Minibinder design against a phosphohistidine phosphatase

The target is the phosphohistidine phosphatase of Anditalea andensis.

Target sequence: MFIIQQIMKKLLTILRHGEAQSLDSAPDDFSRPLSAKGRKDILRISNLIKSRNTSFDLLLKSPSKRTVETALLLLDHVSIPKVVIEDSIYESSMENLLQIIKTKSVGTSNALIIGHNPSITSLINYLTNDYHIHVQPGTMVRLEVYVGDWTHITQGSASVLEVIQ

Starting binder sequence: MEREELAELFDRVRRYLSPRNRRRLERMYAIAQTNPDARKSLMAILEEIAEEAKARERRRNGRPPR

Co-folded model of the target and the binder:
Amino acid sequence: MFIIQQIMKKLLTILRHGEAQSLDSAPDDFSRPLSAKGRKDILRISNLIKSRNTSFDLLLKSPSKRTVETALLLLDHVSIPKVVIEDSIYESSMENLLQIIKTKSVGTSNALIIGHNPSITSLINYLTNDYHIHVQPGTMVRLEVYVGDWTHITQGSASVLEVIQ
Amino acid sequence: MEREELAELFDRVRRYLSPRNRRRLERMYAIAQTNPDARKSLMAILEEIAEEAKARERRRNGRPPR
Repeated sequence: MFIIQQIMKKLLTILRHGEAQSLDSAPDDFSRPLSAKGRKDILRISNLIKSRNTSFDLLLKSPSKRTVETALLLLDHVSIPKVVIEDSIYESSMENLLQIIKTKSVGTSNALIIGHNPSITSLINYLTNDYHIHVQPGTMVRLEVYVGDWTHITQGSASVLEVIQ
Repeated sequence: MEREELAELFDRVRRYLSPRNRRRLERMYAIAQTNPDARKSLMAILEEIAEEAKARERRRNGRPPR
């Protein structure tokens, strides 16, 4: 095992769910499904990451319909061995997202989280110290995290590798 | 005092790394200057790298055949 390379490489990918249908077309916010545009956008991203042979060893996601549908489209194209629903990602704070990552990403090297604004935009801003980044629906932000242990993830501890829209 | 230990270990370890990994380590080191959790994390990494380096050096300096 190349321990030096493995220790120094931690990736965190943050995806905002695809565009959802309006509140007028759903019984409540939690149950709003993806719009046609949202589905198309997520399929485009899924095909792109498949063509790059991108892999993730963990998926953390919200239980909302739009997030579940986003994950299902992605998983049709990319195999992820561990998928975890975290109820509190729905209507989360940035601080709660940070705590989820610290505790649930242990033992992984390439984690994906699918969540909601404003908390995921706030999380990206905090981790990168770049408060000009704003995440649109269906935007994937790939980060390199510069800590040896996920429990030590903190302000300014990551840099943006790529933004996929 | 702890900052001196980190700096000495950092200097010792960086010469065993590729330029890309050295740049990553320098980013981690900068974060560690102002964040105690990041400092603890970096110390653990540097100690593991130093042990790997010692092990490799002992293999290179192995005894010749009799």

None of these binders has been made or assayed, so every structure and every effect on binding is a prediction.

Variant 1. Ala38Ile+Ser41Thr puts β-branched side chains into binder helix 3. The starting design, which is the first baseline, has no reliable placement on the target, so the old residues have no assignable contacts. The variant comes out behind in the prediction and is dropped. Its placement is also uncertain, leaving the loss unexplained.

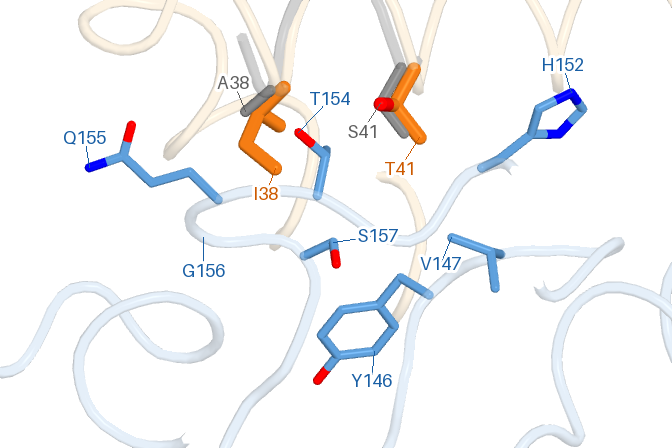
Ala38Ile+Ser41Thr near target Val147 and His152, with the old binder overlaid on the new pose, old side chains gray, new ones orange and target residues blue. In every panel, a dashed line is a polar contact in that particular model; the text goes by what most predictions agree on, which may be fewer bonds.

Variant 2. Ile31Val+Glu52Gln trims a side chain in binder helix 2 and removes a charge in helix 3, again with no known prior contacts. The pair is predicted to improve binding and becomes the baseline. A defined binding mode appears, with Val31 against target Ser157 and Gln52 against target Ile3. Less bulk or less charge may let the helices settle, but the effects cannot be separated.

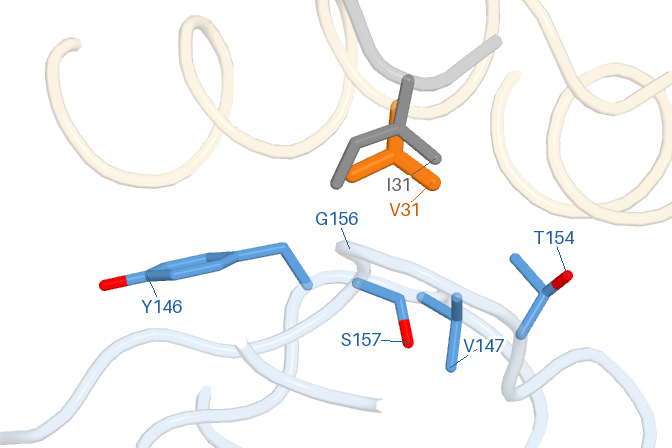
Ile31Val with target Tyr146, Val147 and Ser157.

Variant 3. Arg24Lys+Met28Ile alters binder helix 2. Arg24 forms a salt bridge with target Glu144 while lying near the like-charged target Lys9, and Met28 rests on target Tyr146 and Val147. Predicted binding is essentially unchanged, so the baseline stays. Lys24 keeps the bridge and hydrogen-bonds to Tyr146, while Ile28 meets target Tyr146 and Ser157. The binder shifts, gaining contacts near the target's N-terminus but losing some made by its own Arg27, Val31 and Asn35, an exchange that may cancel out.

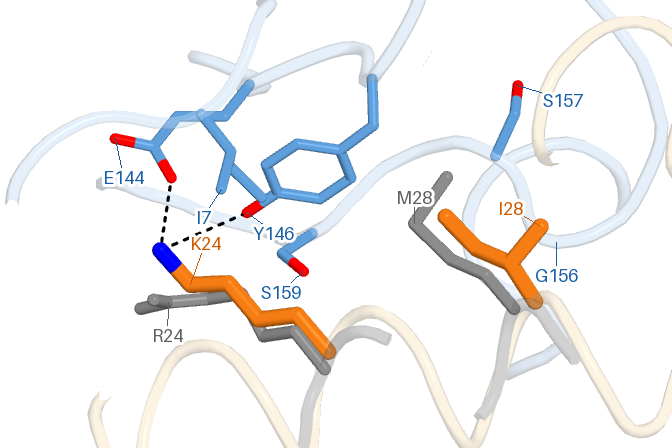
Arg24Lys+Met28Ile near target Glu144, Tyr146 and Ser157, with the old binder overlaid on the new pose.

Variant 4. Asn21Phe+Asp37Gln replaces binder Asn21, which touches target Met8, and Asp37, which lies against target His152 and hydrogen-bonds to it through the binder backbone. This is predicted to weaken binding greatly and is not kept. The binder no longer docks reliably. The phenyl ring may crowd the target's N-terminal segment, though either mutation could be responsible.

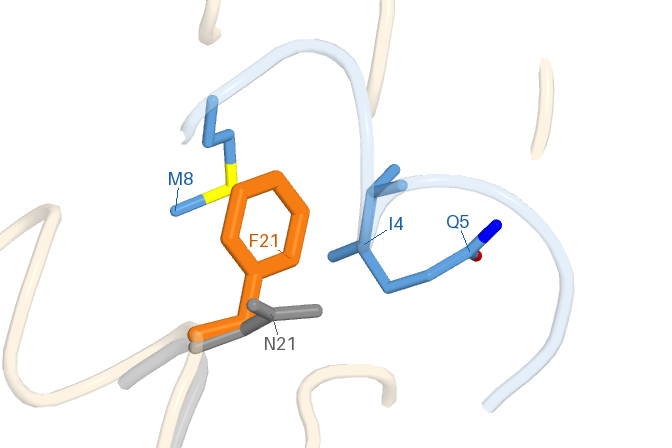
Asn21Phe overlaid on the earlier pose, beside target Ile4, Gln5 and Met8.

Variant 5. Met28Phe+Ala38Ile enlarges binder Met28, which sits on target Tyr146 and Val147, and Ala38, which grazes target Val147 and His152. The prediction puts it behind the baseline, which stands. No dependable pose emerges, perhaps because the space around Val147 cannot take the added hydrophobic bulk.

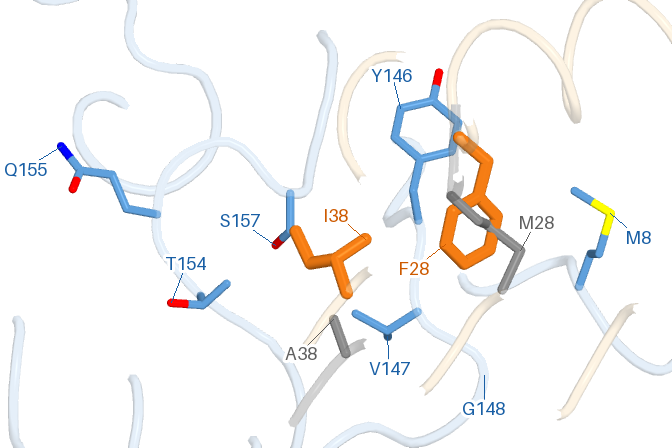
Met28Phe+Ala38Ile with target Tyr146, Val147 and Thr154.

Variant 6. Arg27Trp+Met28Leu changes neighboring binder residues that both lean on target Tyr146, with Arg27 also hydrogen-bonding to it and to target Ser159. The pair is predicted to impair binding severely and is discarded. The new pose is too uncertain to read. Tryptophan probably cannot reproduce arginine's hydrogen bonds, and branched leucine may fit less well than flexible methionine.

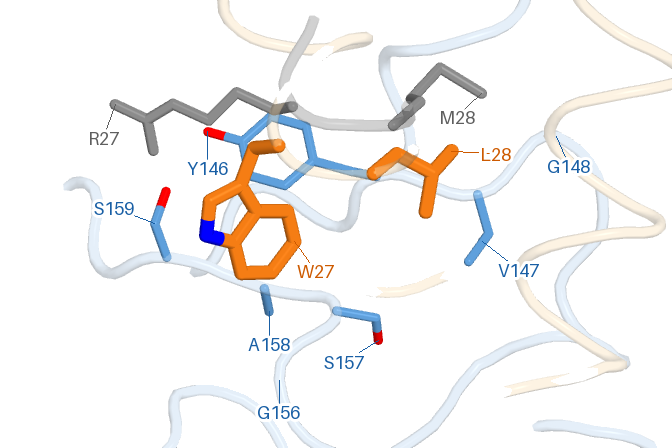
Arg27Trp+Met28Leu beside target Tyr146, Val147 and Ser159.

Variant 7. Asn21Ile+Met28Leu+Asn35Ile installs branched aliphatic side chains. In the baseline, binder Asn21 meets target Met8, Met28 covers target Tyr146 and Val147, and loop residue Asn35 hydrogen-bonds to target Thr154. Predicted binding weakens, and the baseline holds. The binder has no settled position. Isoleucine's inability to form side-chain hydrogen bonds is one possible cause among several.

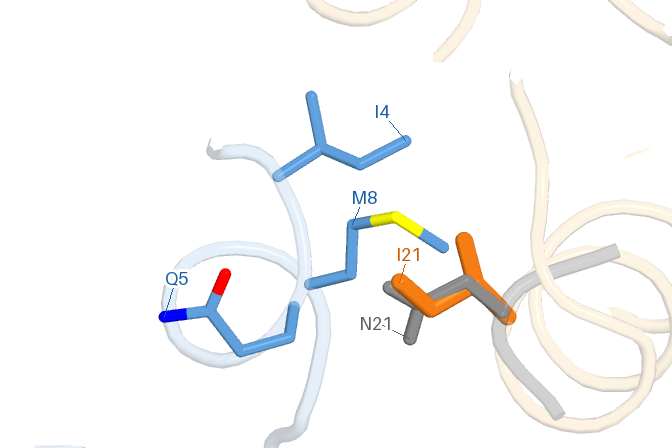
Asn21Ile overlaid on the earlier pose, near target Ile4, Gln5 and Met8.

Variant 8. Leu25Trp+Arg56Phe puts aromatic rings where binder Leu25 contacts target Met8 and Arg56 brushes target Phe2. It comes out far behind in the prediction and is set aside. No trustworthy contacts remain to inspect, but tryptophan may be too large for the space leucine fills.

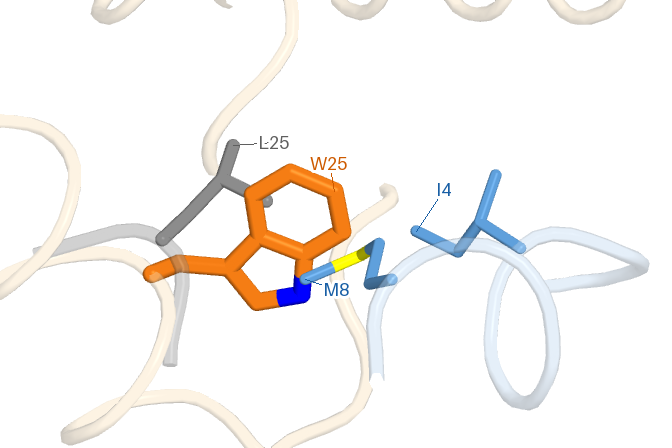
Leu25Trp overlaid on the earlier pose, with target Ile4 and Met8.

Variant 9. Thr34Arg+Arg56Glu changes binder Thr34, which has no lasting target contact, and Arg56, which only skims target Phe2. The pair is predicted to strengthen binding and is carried forward. Neither new residue engages the target steadily, although binder Arg24 is no longer close to the positive charge of target Lys9. Electrostatics may contribute, but direct contacts do not explain the gain.

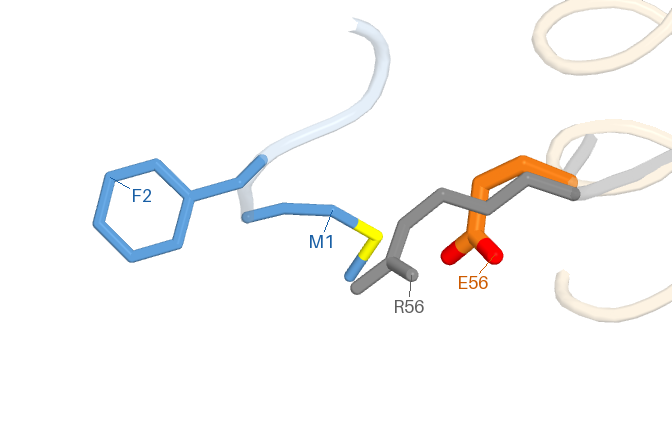
Arg56Glu with target Met1 and Phe2.

Variant 10. Leu17Ala+Glu56Asp shortens binder Leu17, a loop residue resting on target Ile4, and Glu56, which has no regular partner. The result is predicted to impair binding, so neither mutation stays. Neither new residue holds a target contact. Losing the hydrophobic contact with Ile4 is a plausible cause, though Asp56 may also matter.

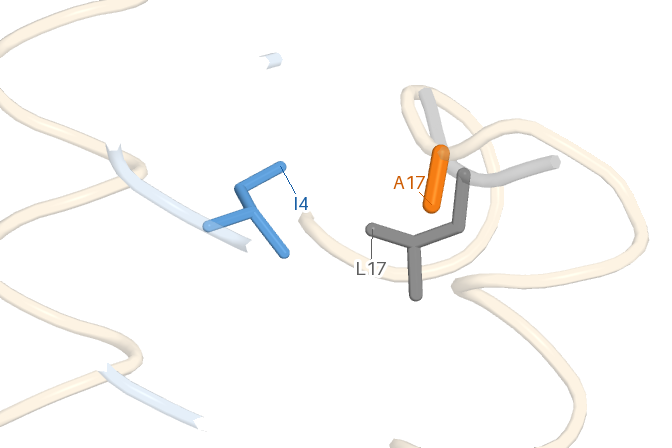
Leu17Ala beside target Ile4.

Variant 11. Ser41Gln+Glu56Met replaces binder Ser41, which hydrogen-bonds to target His152 and the backbone of target Gly148, along with the unengaged Glu56. The variant falls behind in the prediction and is dropped. Gln41 keeps a bond to His152 but loses Gly148, and binder Asp37 loses its backbone bond to His152. Met56 reaches target Met1 and Ile3, apparently too little to offset the disturbed polar network.

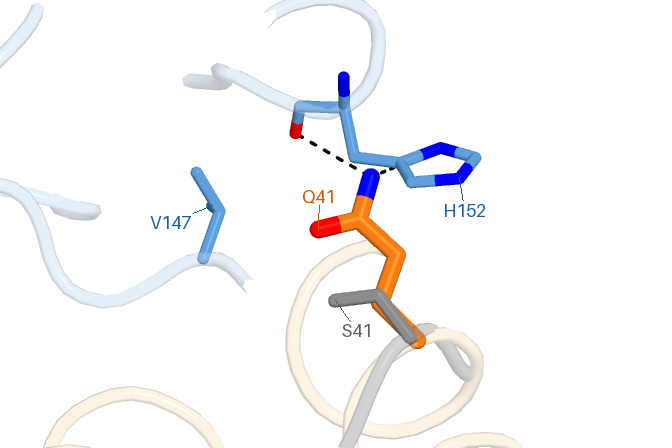
Ser41Gln near target Val147 and His152, with the old binder overlaid on the new pose.

Variant 12. Gln52Met+Glu56Phe makes binder helix 3 more hydrophobic where Gln52 lightly touches target Ile3 and Ile4 and Glu56 has no stable contact. Binding is predicted to weaken, leaving the baseline in place. Met52 sits more firmly on both isoleucines, Phe56 finds no steady partner, and binder Arg24 gains contact with target Glu144. These contacts do not explain the loss, though giving up the charge at 56 might.

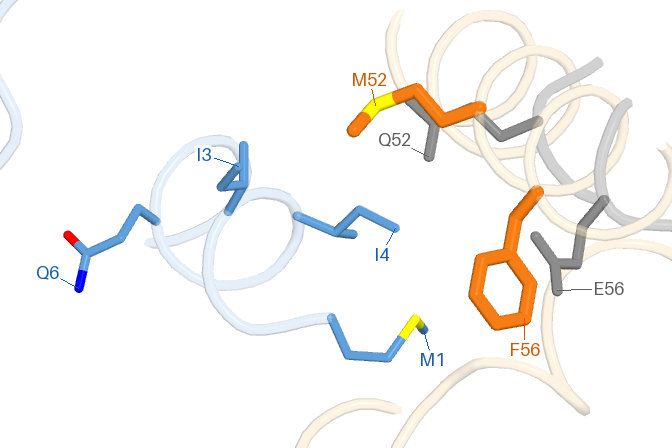
Gln52Met+Glu56Phe with target Met1, Ile3 and Ile4.

Variant 13. Ala38Asn+Ser41Asp changes binder Ala38, in marginal contact with target Val147 and His152, and Ser41, bonded to target Gly148 and His152. It comes out far ahead in the prediction and becomes the baseline. Asn38 hydrogen-bonds to the backbone of His152, and Asp41 also bonds to that histidine. This pairing seems to outweigh the loss of the Gly148 bond, binder Asp37's backbone bond and binder Asn35's hold on target Thr154.

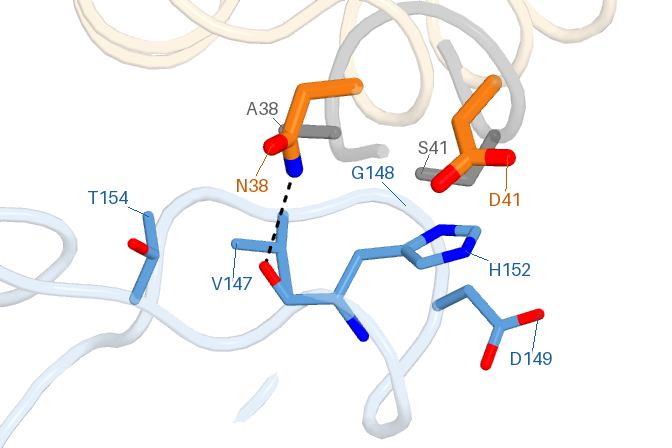
Ala38Asn+Ser41Asp with target Gly148, His152 and Thr154.

Variant 14. Arg27Lys+Ile49Leu makes conservative swaps at binder Arg27, lying on target Tyr146, and Ile49, lying on target Ile4. The prediction is about level, and the baseline is retained. Both contacts survive, and Leu49 also reaches target Ile7. Binder Tyr16 and Leu17 pick up Ile4 as Gln52 releases it, suggesting that contacts are redistributed without net benefit.

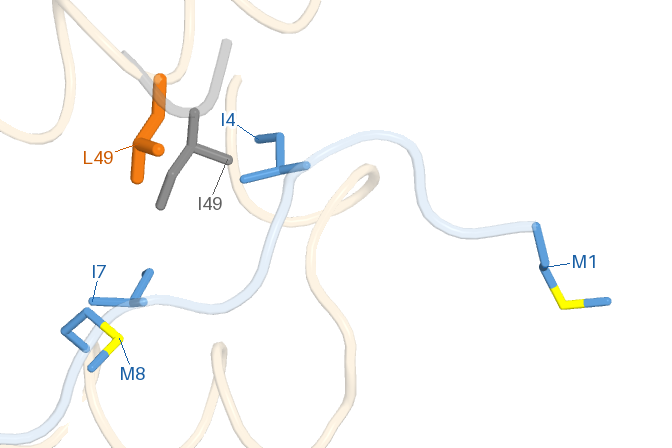
Ile49Leu among target Met1, Ile4, Ile7 and Met8.

Variant 15. Leu25Arg+Asp37Gly+Ala53Trp alters binder Leu25, against target Met8, Asp37, against target His152, and Ala53, just within reach of target Met1. The set is predicted to weaken binding sharply and is rejected. The binder cannot be placed reliably. A charge at a hydrophobic contact, a helix-loosening glycine or the large indole could each be responsible.

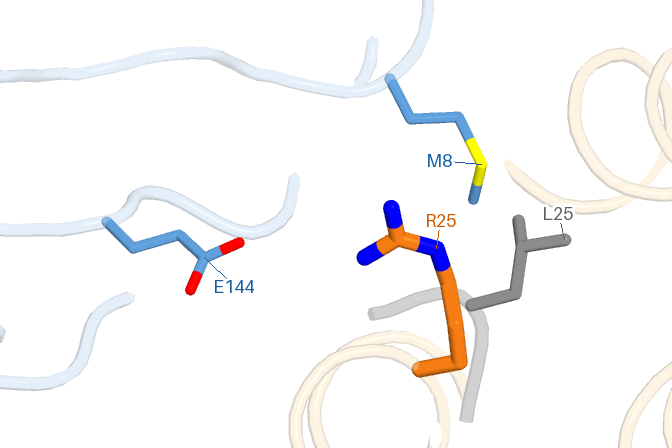
Leu25Arg with target Met8 and Glu144.

Variant 16. Tyr16Trp+Arg20Asp+Arg24Tyr replaces binder Tyr16 and Arg20, both without steady contacts, and Arg24. In this baseline, Arg24 bridges to target Glu144, touches target Met8 and Tyr146, and again lies near the charge of target Lys9. The mutations are predicted to improve binding and are kept. Tyr24 nestles among target Ile7, Lys9, Glu144, Val145 and Tyr146, hydrogen-bonding to the backbones of target Lys10 and Val145. Asp20 forms a salt bridge with Lys9, while binder Arg23 takes over the Glu144 bridge despite also being near Lys9. Trp16 only grazes target Phe2 and Ile3. Fuller packing and better charge matching probably share the credit.

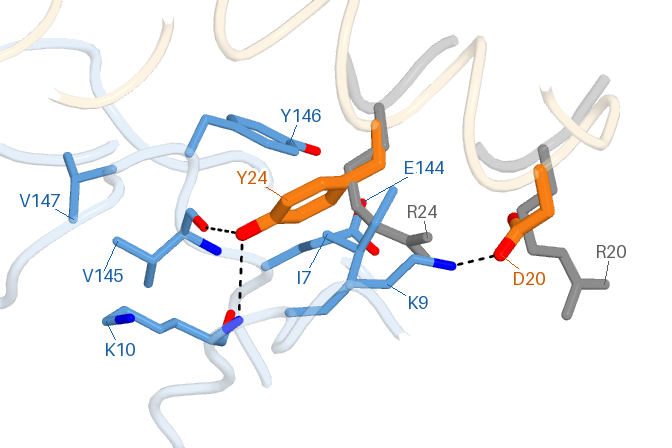
Arg20Asp+Arg24Tyr with target Lys9, Lys10, Glu144 and Val145.

Variant 17. Tyr24Gln+Asp37Leu+Asn38Trp changes binder Tyr24, bonded to the target backbone at Lys10 and Val145, and binder Asp37 and Asn38, which both engage target His152. The prediction places it far behind, and the baseline stands. No credible pose remains, plausibly because the tyrosine site and the histidine site are disrupted together.

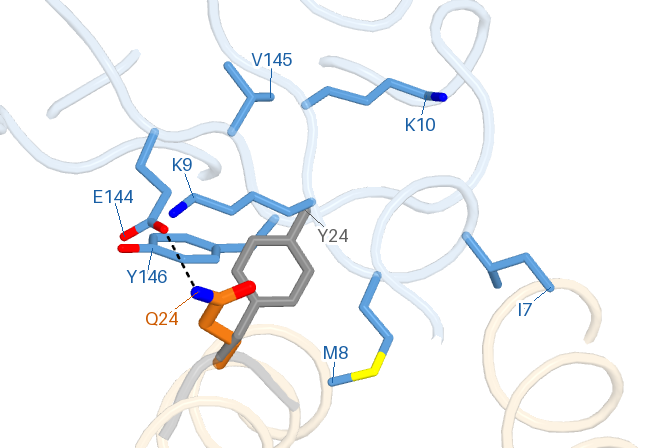
Tyr24Gln with target Ile7, Lys9, Val145 and Tyr146.

The best design overall is variant 16, which comes out far ahead of the start in the prediction and has a confidently modelled interface. It carries Tyr16Trp+Arg20Asp+Arg24Tyr+Ile31Val+Thr34Arg+Ala38Asn+Ser41Asp+Glu52Gln+Arg56Glu.

Final binder sequence: MEREELAELFDRVRRWLSPDNRRYLERMYAVAQRNPDNRKDLMAILEEIAEQAKAEERRRNGRPPR

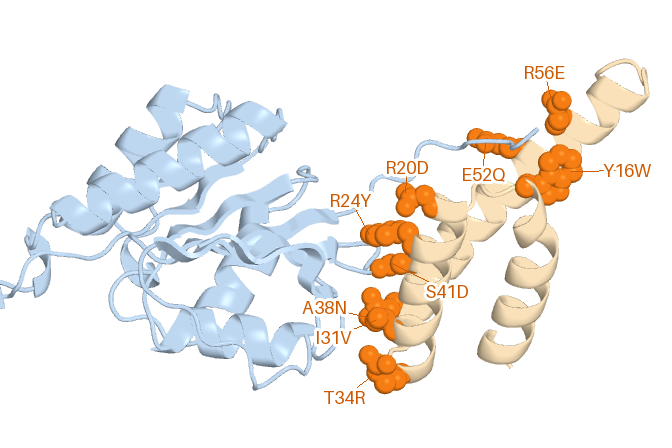
The final complex, with the target pale blue, the binder pale orange and side chains that differ from the start as orange spheres.

The predictions favor a binder whose helix 2 lies across target Ile7 to Lys10 and Glu144 to Val147. At binder position 24 they favor tyrosine, which offers both a ring for packing and a hydroxyl for the target backbone. Binder Asp20 and Arg23 supply opposite charges for target Lys9 and Glu144. Moderately sized hydrophobic residues suit binder positions 25, 28 and 31, and a long basic side chain at 27 suits target Tyr146.

On helix 3, the predictions favor compact polar residues around target His152, namely binder Asp37, Asn38 and Asp41. Gln52 adds a contact with target Gln5, while Glu56 is retained without a direct partner. Combinations that put larger hydrophobic groups at binder positions 21, 25, 27 or 38, make position 56 hydrophobic, charge position 25 or truncate Leu17 all fare worse in the prediction and are best avoided. Because every variant combines mutations, these preferences are better supported as groups than as single substitutions.